# Side-chain substitutions in a minibinder against ribonuclease VapC

The target is the bacterial ribonuclease VapC.

Target sequence: MTDYILDTDTCIFWLKGSDRVDRRIRDVGPRALSIAVITECELYYGAYKSHRREQNIAVVDSLRRRVSTLHTSQETAPVYGALKADLSQRGEVLDDADILIASIALVHRRVLVTHNTKHFHRIPGLSIEDWV

Starting binder sequence: SKMESFILFEMEVARVFMRADGMDEKDLVEILKRLMRRQMKVSSEGVREELQRAIEEIEKLPAPKIAAALIDSFDRAVAIIAEEEQ

All structures are predicted, and each effect described reflects a computed interface score rather than a measurement.

## Round 1: M18E

M18E scores far below the starting design, which remains the baseline. In the binder's first helix, Met18 rests against the target's Leu15 and Val59; with glutamate there, the binder cannot be placed reliably. The likely cost is pressing a charged, strongly hydrated group against a nonpolar patch that methionine fits.

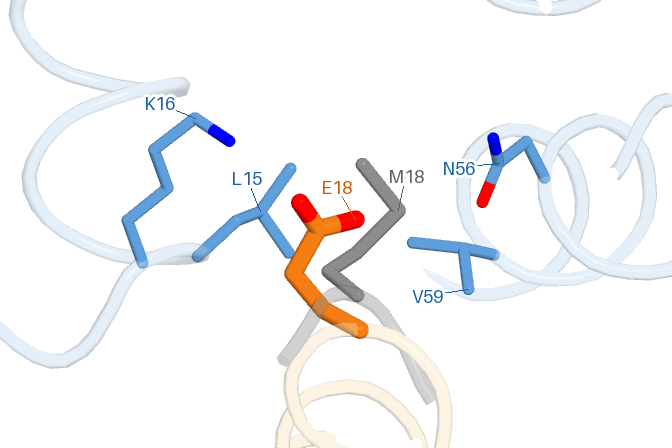
M18E near target Leu15, Lys16, Asn56 and Val59, with the old side chain gray, the new one orange and target residues blue. These views use one predicted model apiece and draw its polar contacts as dashes; a bond that most other predictions lack is treated as absent in the text.

## Round 2: D21N

D21N brings a large predicted loss and is dropped. Binder loop residue Asp21 only grazes target Arg52, yet the asparagine variant has no dependable binding mode. Lost attraction to the arginine may contribute, although so faint a contact does not explain the size of the effect.

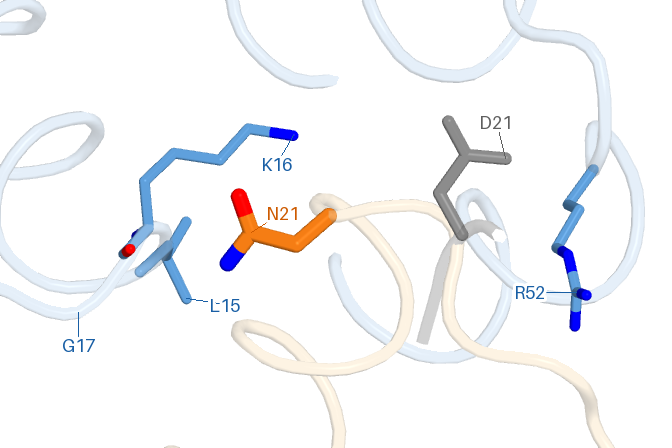
D21N laid onto the baseline pose, with target Leu15, Lys16, Gly17 and Arg52.

## Round 3: E4Q

E4Q scores about level with the baseline and is not kept. In helix 1, glutamine preserves the contact with target Pro30 but gives up the salt bridge to target Arg31. Either that bridge matters little, or a new one between binder Asp21 and target Arg52 compensates.

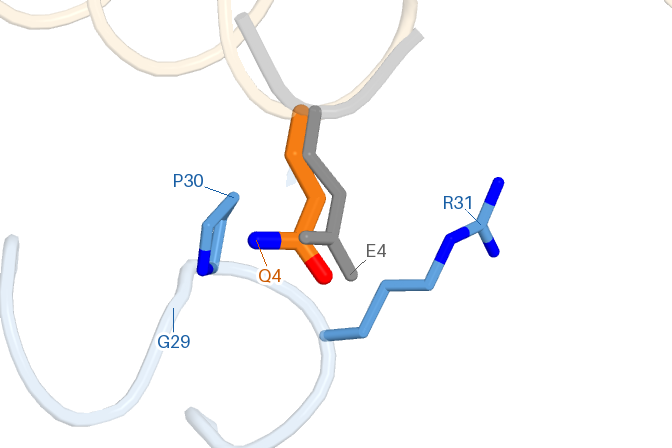
E4Q beside target Gly29, Pro30 and Arg31.

## Round 4: M18D

M18D is predicted to destabilize the complex severely and is discarded. Methionine's contacts with target Leu15 and Val59 give way to an uncertain pose. Like glutamate, aspartate is probably a poor match for this hydrophobic surface, and it has even less reach.

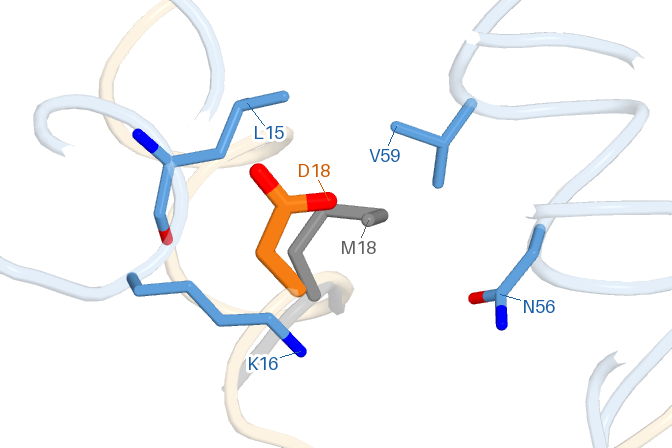
M18D superposed on the baseline pose, with target Leu15, Lys16, Asn56 and Val59.

## Round 5: E10V

E10V gives a better predicted binder and becomes the baseline. Glu10 in helix 1 lies against target Arg66 and forms a salt bridge with it, whereas valine merely brushes target Ser62 and Arg66.

Elsewhere, binder Met11 gains contact with target Leu63 and Val67, binder Phe17 loses its backbone hydrogen bond to target Gln55, and binder Glu12 approaches the like-charged target Asp22. Improved nonpolar packing may outweigh the polar costs, but the contacts are too mixed to be sure.

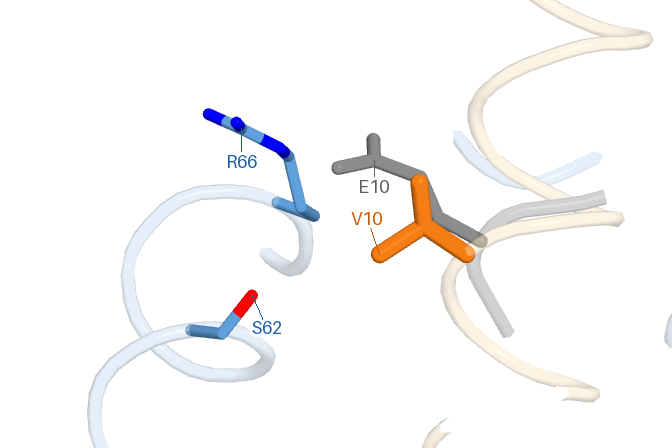
E10V with target Ser62 and Arg66.

## Round 6: D75G

D75G is far inferior by the score and is set aside. From helix 4, Asp75 forms salt bridges with target Arg65 and Arg66; the glycine variant finds no convincing placement. Glycine removes the charge that complements these arginines and may also loosen the helix.

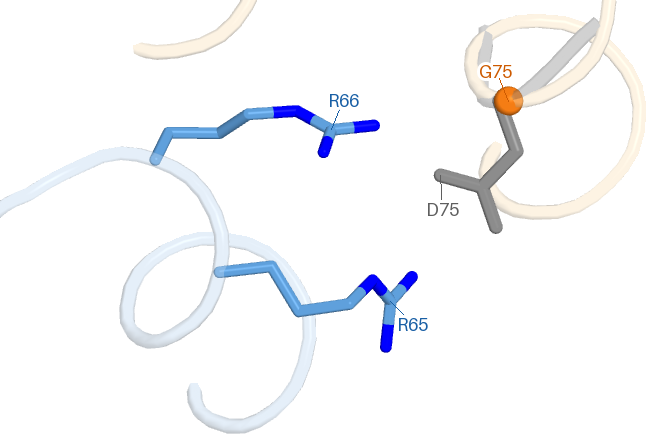
D75G laid onto the baseline pose, beside target Arg65 and Arg66.

## Round 7: R15W

A large predicted loss follows R15W, so arginine stays. Arg15 in helix 1 hydrogen-bonds to the backbone of target Trp14, lies along target Trp14 and Leu15, and pairs with target Asp22. With tryptophan the modelled complex is unreliable, presumably because a rigid, neutral ring cannot supply this combination of reach, charge and hydrogen bonding.

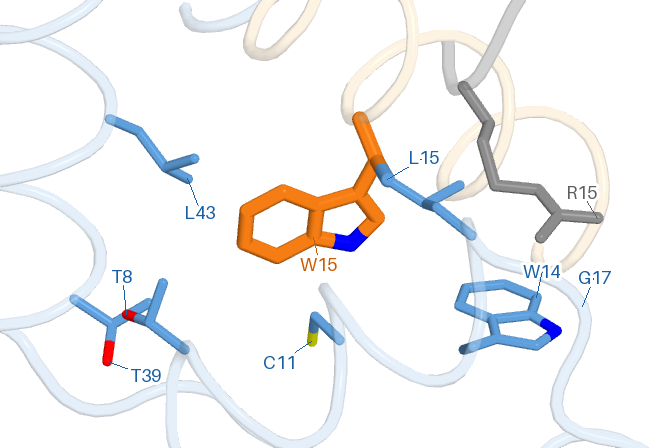
R15W among target residues including Cys11, Trp14, Leu15 and Gly17.

## Round 8: E12W

E12W scores far below the baseline and is rejected. Glu12 in helix 1 forms a salt bridge with target Arg26, despite sitting near target Asp22. Tryptophan leaves the binder without a well-defined pose, suggesting that the lost ion pair, perhaps with the added bulk, outweighs any relief from repulsion.

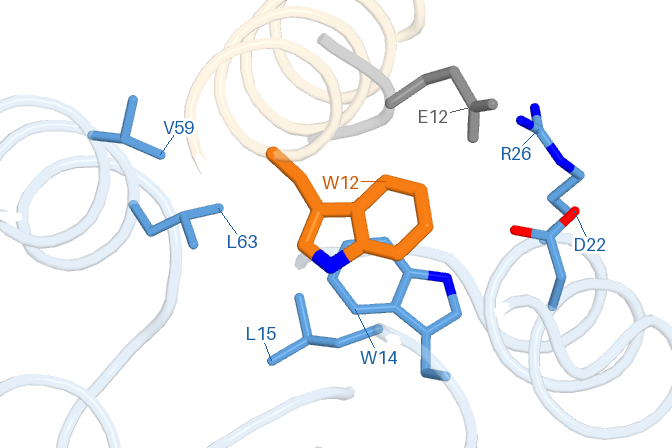
E12W overlaid on the baseline pose, with target residues including Trp14, Asp22 and Arg26.

## Round 9: P64A

P64A makes essentially no difference to the score, and proline is retained. Pro64 in helix 4 has only a glancing contact with target Gln55, and alanine has no persistent partner. The position appears peripheral to recognition.

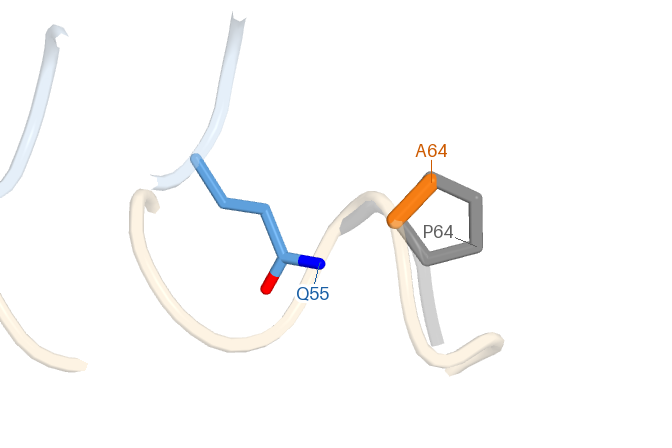
P64A near target Gln55.

## Round 10: D75Q

D75Q yields a much poorer predicted binder and is not adopted. In place of the salt bridges to target Arg65 and Arg66, there is no trustworthy docking. Glutamine is polar and suits a helix, so its failure alongside glycine points to the negative charge as the important feature.

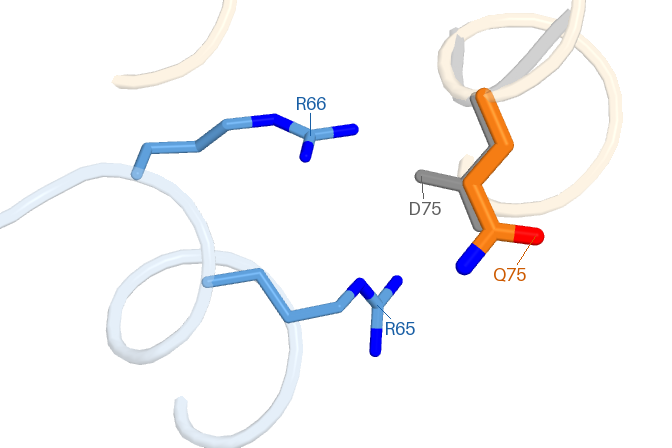
D75Q superposed on the baseline pose, with target Arg65 and Arg66.

## Round 11: L8R

L8R is predicted to destabilize the complex greatly, and the baseline stands. Leu8 in helix 1 nestles against target Arg26 and Pro30, while the arginine variant cannot be positioned with confidence. It probably trades a snug nonpolar contact for repulsion from Arg26.

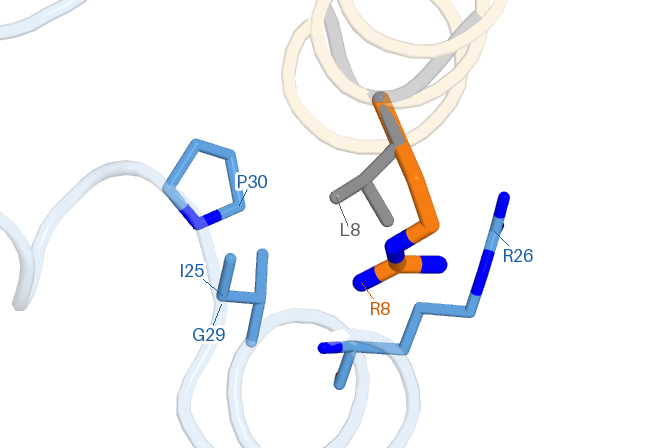
L8R laid onto the baseline pose, near target Ile25, Arg26, Gly29 and Pro30.

## Round 12: A20S

A20S produces a predicted gain and joins E10V in the baseline. Binder loop residue Ala20 scarcely reaches target Arg52. Serine hydrogen-bonds to that arginine through both backbone and side chain, and also to target Gln55, so a small hydroxyl seems well suited to this polar spot. Binder Glu12 also ceases to crowd target Asp22, although binder Met18 loses a contact with target Val60.

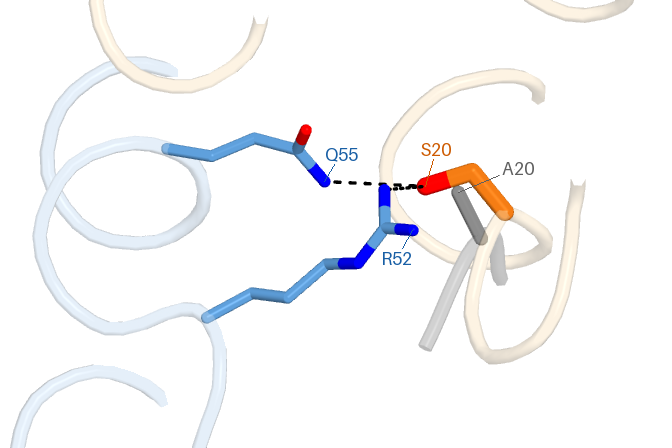
A20S with target Arg52 and Gln55.

## Round 13: E12R

By the score, E12R is far inferior, and glutamate stays. The salt bridge to target Arg26 becomes a close approach of positive charges. Binder Arg15 gains a bridge to target Asp19, but binder Met18 loses contact with target Asn56, and binder Met23 its backbone hydrogen bond to target Arg52. As with E12W, the inference is that Arg26 needs an acidic partner.

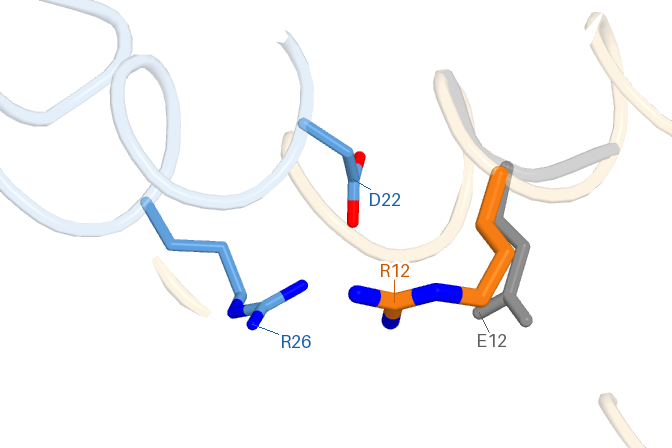
E12R beside target Asp22 and Arg26.

## Round 14: F74W

F74W scores below the baseline and is left out. Either ring at this helix 4 position only skims target Arg66. Binder Asp21 and Ala63 gain hydrogen bonds to target His51 and Gln55, respectively, while Gln55 loses its packing with binder Phe17 and its hydrogen bond from binder Ser20. The larger ring may therefore act indirectly, by shifting how the binder sits.

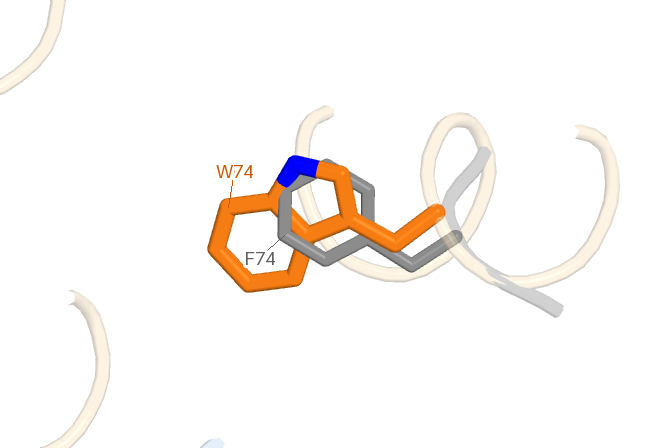
F74W, with no target residue near enough to be drawn.

## Round 15: A77V

A77V is neutral by the score and is not carried forward. Neither alanine nor valine at this helix 4 site makes lasting contact with the target, consistent with the lack of effect.

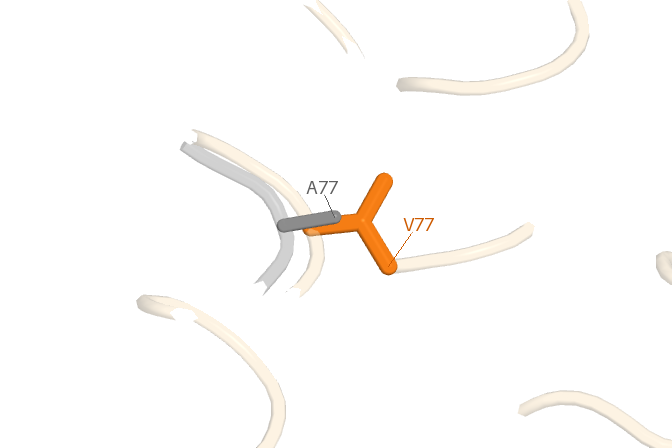
A77V, with no target residue within drawing distance.

## Round 16: I71F

I71F is predicted to stabilize the complex greatly and enters the baseline. Ile71 in helix 4 meets target Ala58 and Ser62; phenylalanine keeps both and extends to target Val59. The broad ring probably covers this face of the target helix more fully. New salt bridges, from binder Arg15 to target Asp19 and from binder Lys65 to target Glu54, may add to the gain.

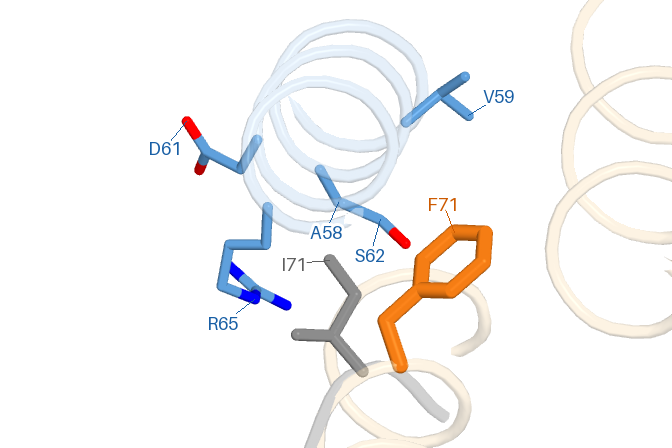
I71F with target Ala58, Val59, Asp61, Ser62 and Arg65.

## Round 17: M11F

M11F is superior by the score and is kept. In the baseline, Met11 of helix 1 leans only on target Trp14. Phenylalanine holds that contact and adds target Ile25, Pro30, Leu63, Arg66 and Val67, apparently filling a largely hydrophobic hollow that methionine leaves partly empty. Binder Val78 also comes to rest against target Arg66.

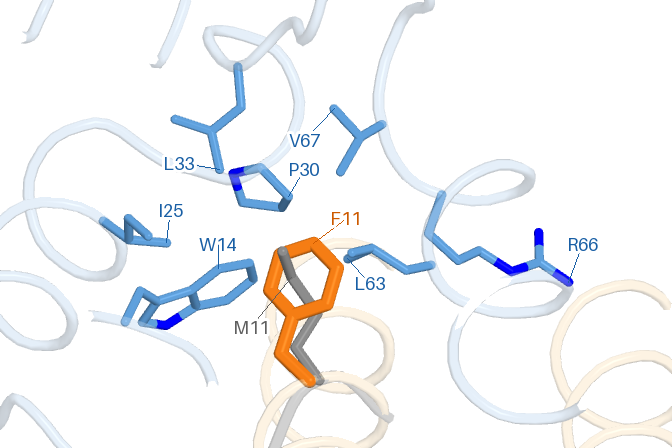
M11F among target Trp14, Ile25, Pro30, Leu33, Leu63, Arg66 and Val67.

## Round 18: M18L

M18L makes a far poorer predicted binder, so methionine remains. Although leucine is also hydrophobic, the contacts with target Leu15 and Val59 give way to an ill-defined complex. Taken with the acidic variants, this suggests that the site depends on methionine's slender, flexible shape as well as its nonpolar character.

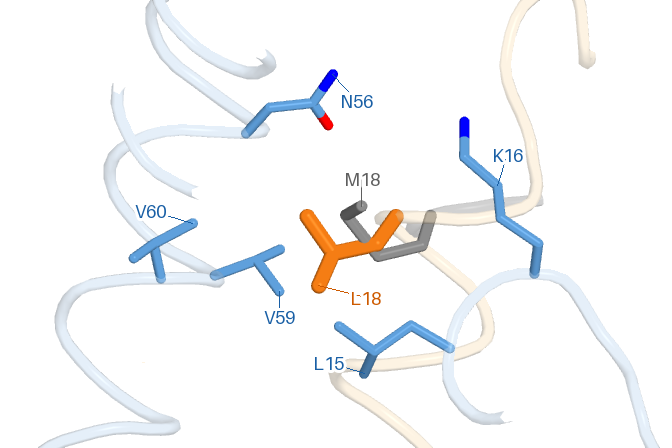
M18L overlaid on the baseline pose, with target Leu15, Lys16, Asn56, Val59 and Val60.

## Round 19: E4P

E4P leaves the score virtually unchanged and is not taken up. Proline still touches target Pro30 but loses glutamate's packing and salt bridge with target Arg31. Together with E4Q, this implies that the bridge is dispensable. Proline is probably tolerated because it falls near the start of helix 1, where it disrupts little backbone hydrogen bonding.

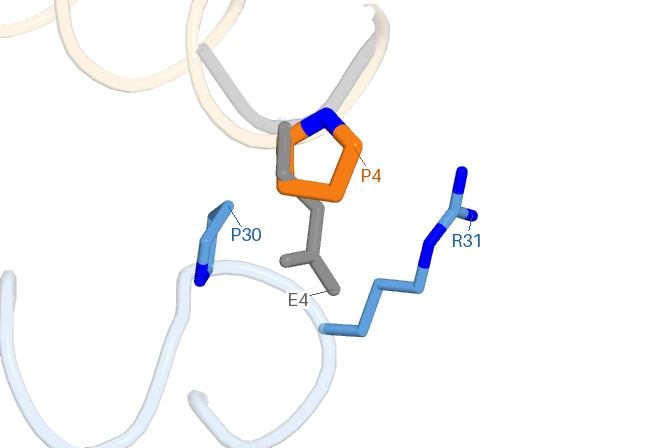
E4P next to target Pro30 and Arg31.

## The resulting design: E10V/M11F/A20S/I71F

The best design is the baseline set in round 17. It scores far above the start, and its interface is predicted with confidence.

Final binder sequence: SKMESFILFVFEVARVFMRSDGMDEKDLVEILKRLMRRQMKVSSEGVREELQRAIEEIEKLPAPKIAAALFDSFDRAVAIIAEEEQ

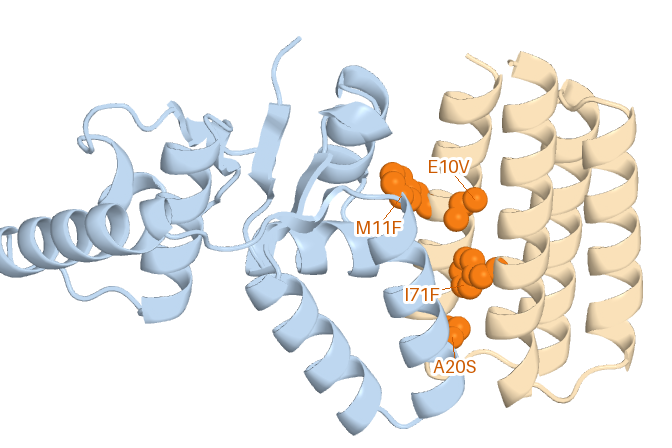
The whole final complex, with the target pale blue, the binder pale orange and the side chains that differ from the start as orange spheres.

## What VapC wants from a binder

The predictions favor a closely fitted nonpolar core on binder helices 1 and 4. Phenylalanine suits position 11, among target Trp14, Ile25, Leu63 and Val67, and position 71, over target Ala58, Val59 and Ser62. Position 18 prefers methionine even to leucine, and position 8 prefers leucine to arginine.

Around that core, they favor complementary polar groups: binder Glu12 for target Arg26, binder Arg15 for target Asp19 and Asp22, and binder Asp75 for target Arg65 and Arg66. In the binder loop facing target Arg52, they favor serine at 20 and aspartate at 21. Not every salt bridge is needed, since binder position 4 tolerates losing one and position 10 scores better as valine.

The changes to avoid, by these predictions, are putting charge at binder positions 8 or 18, removing or reversing it at 12, 15, 21 or 75, introducing a branched side chain at 18, and enlarging Phe74 to tryptophan.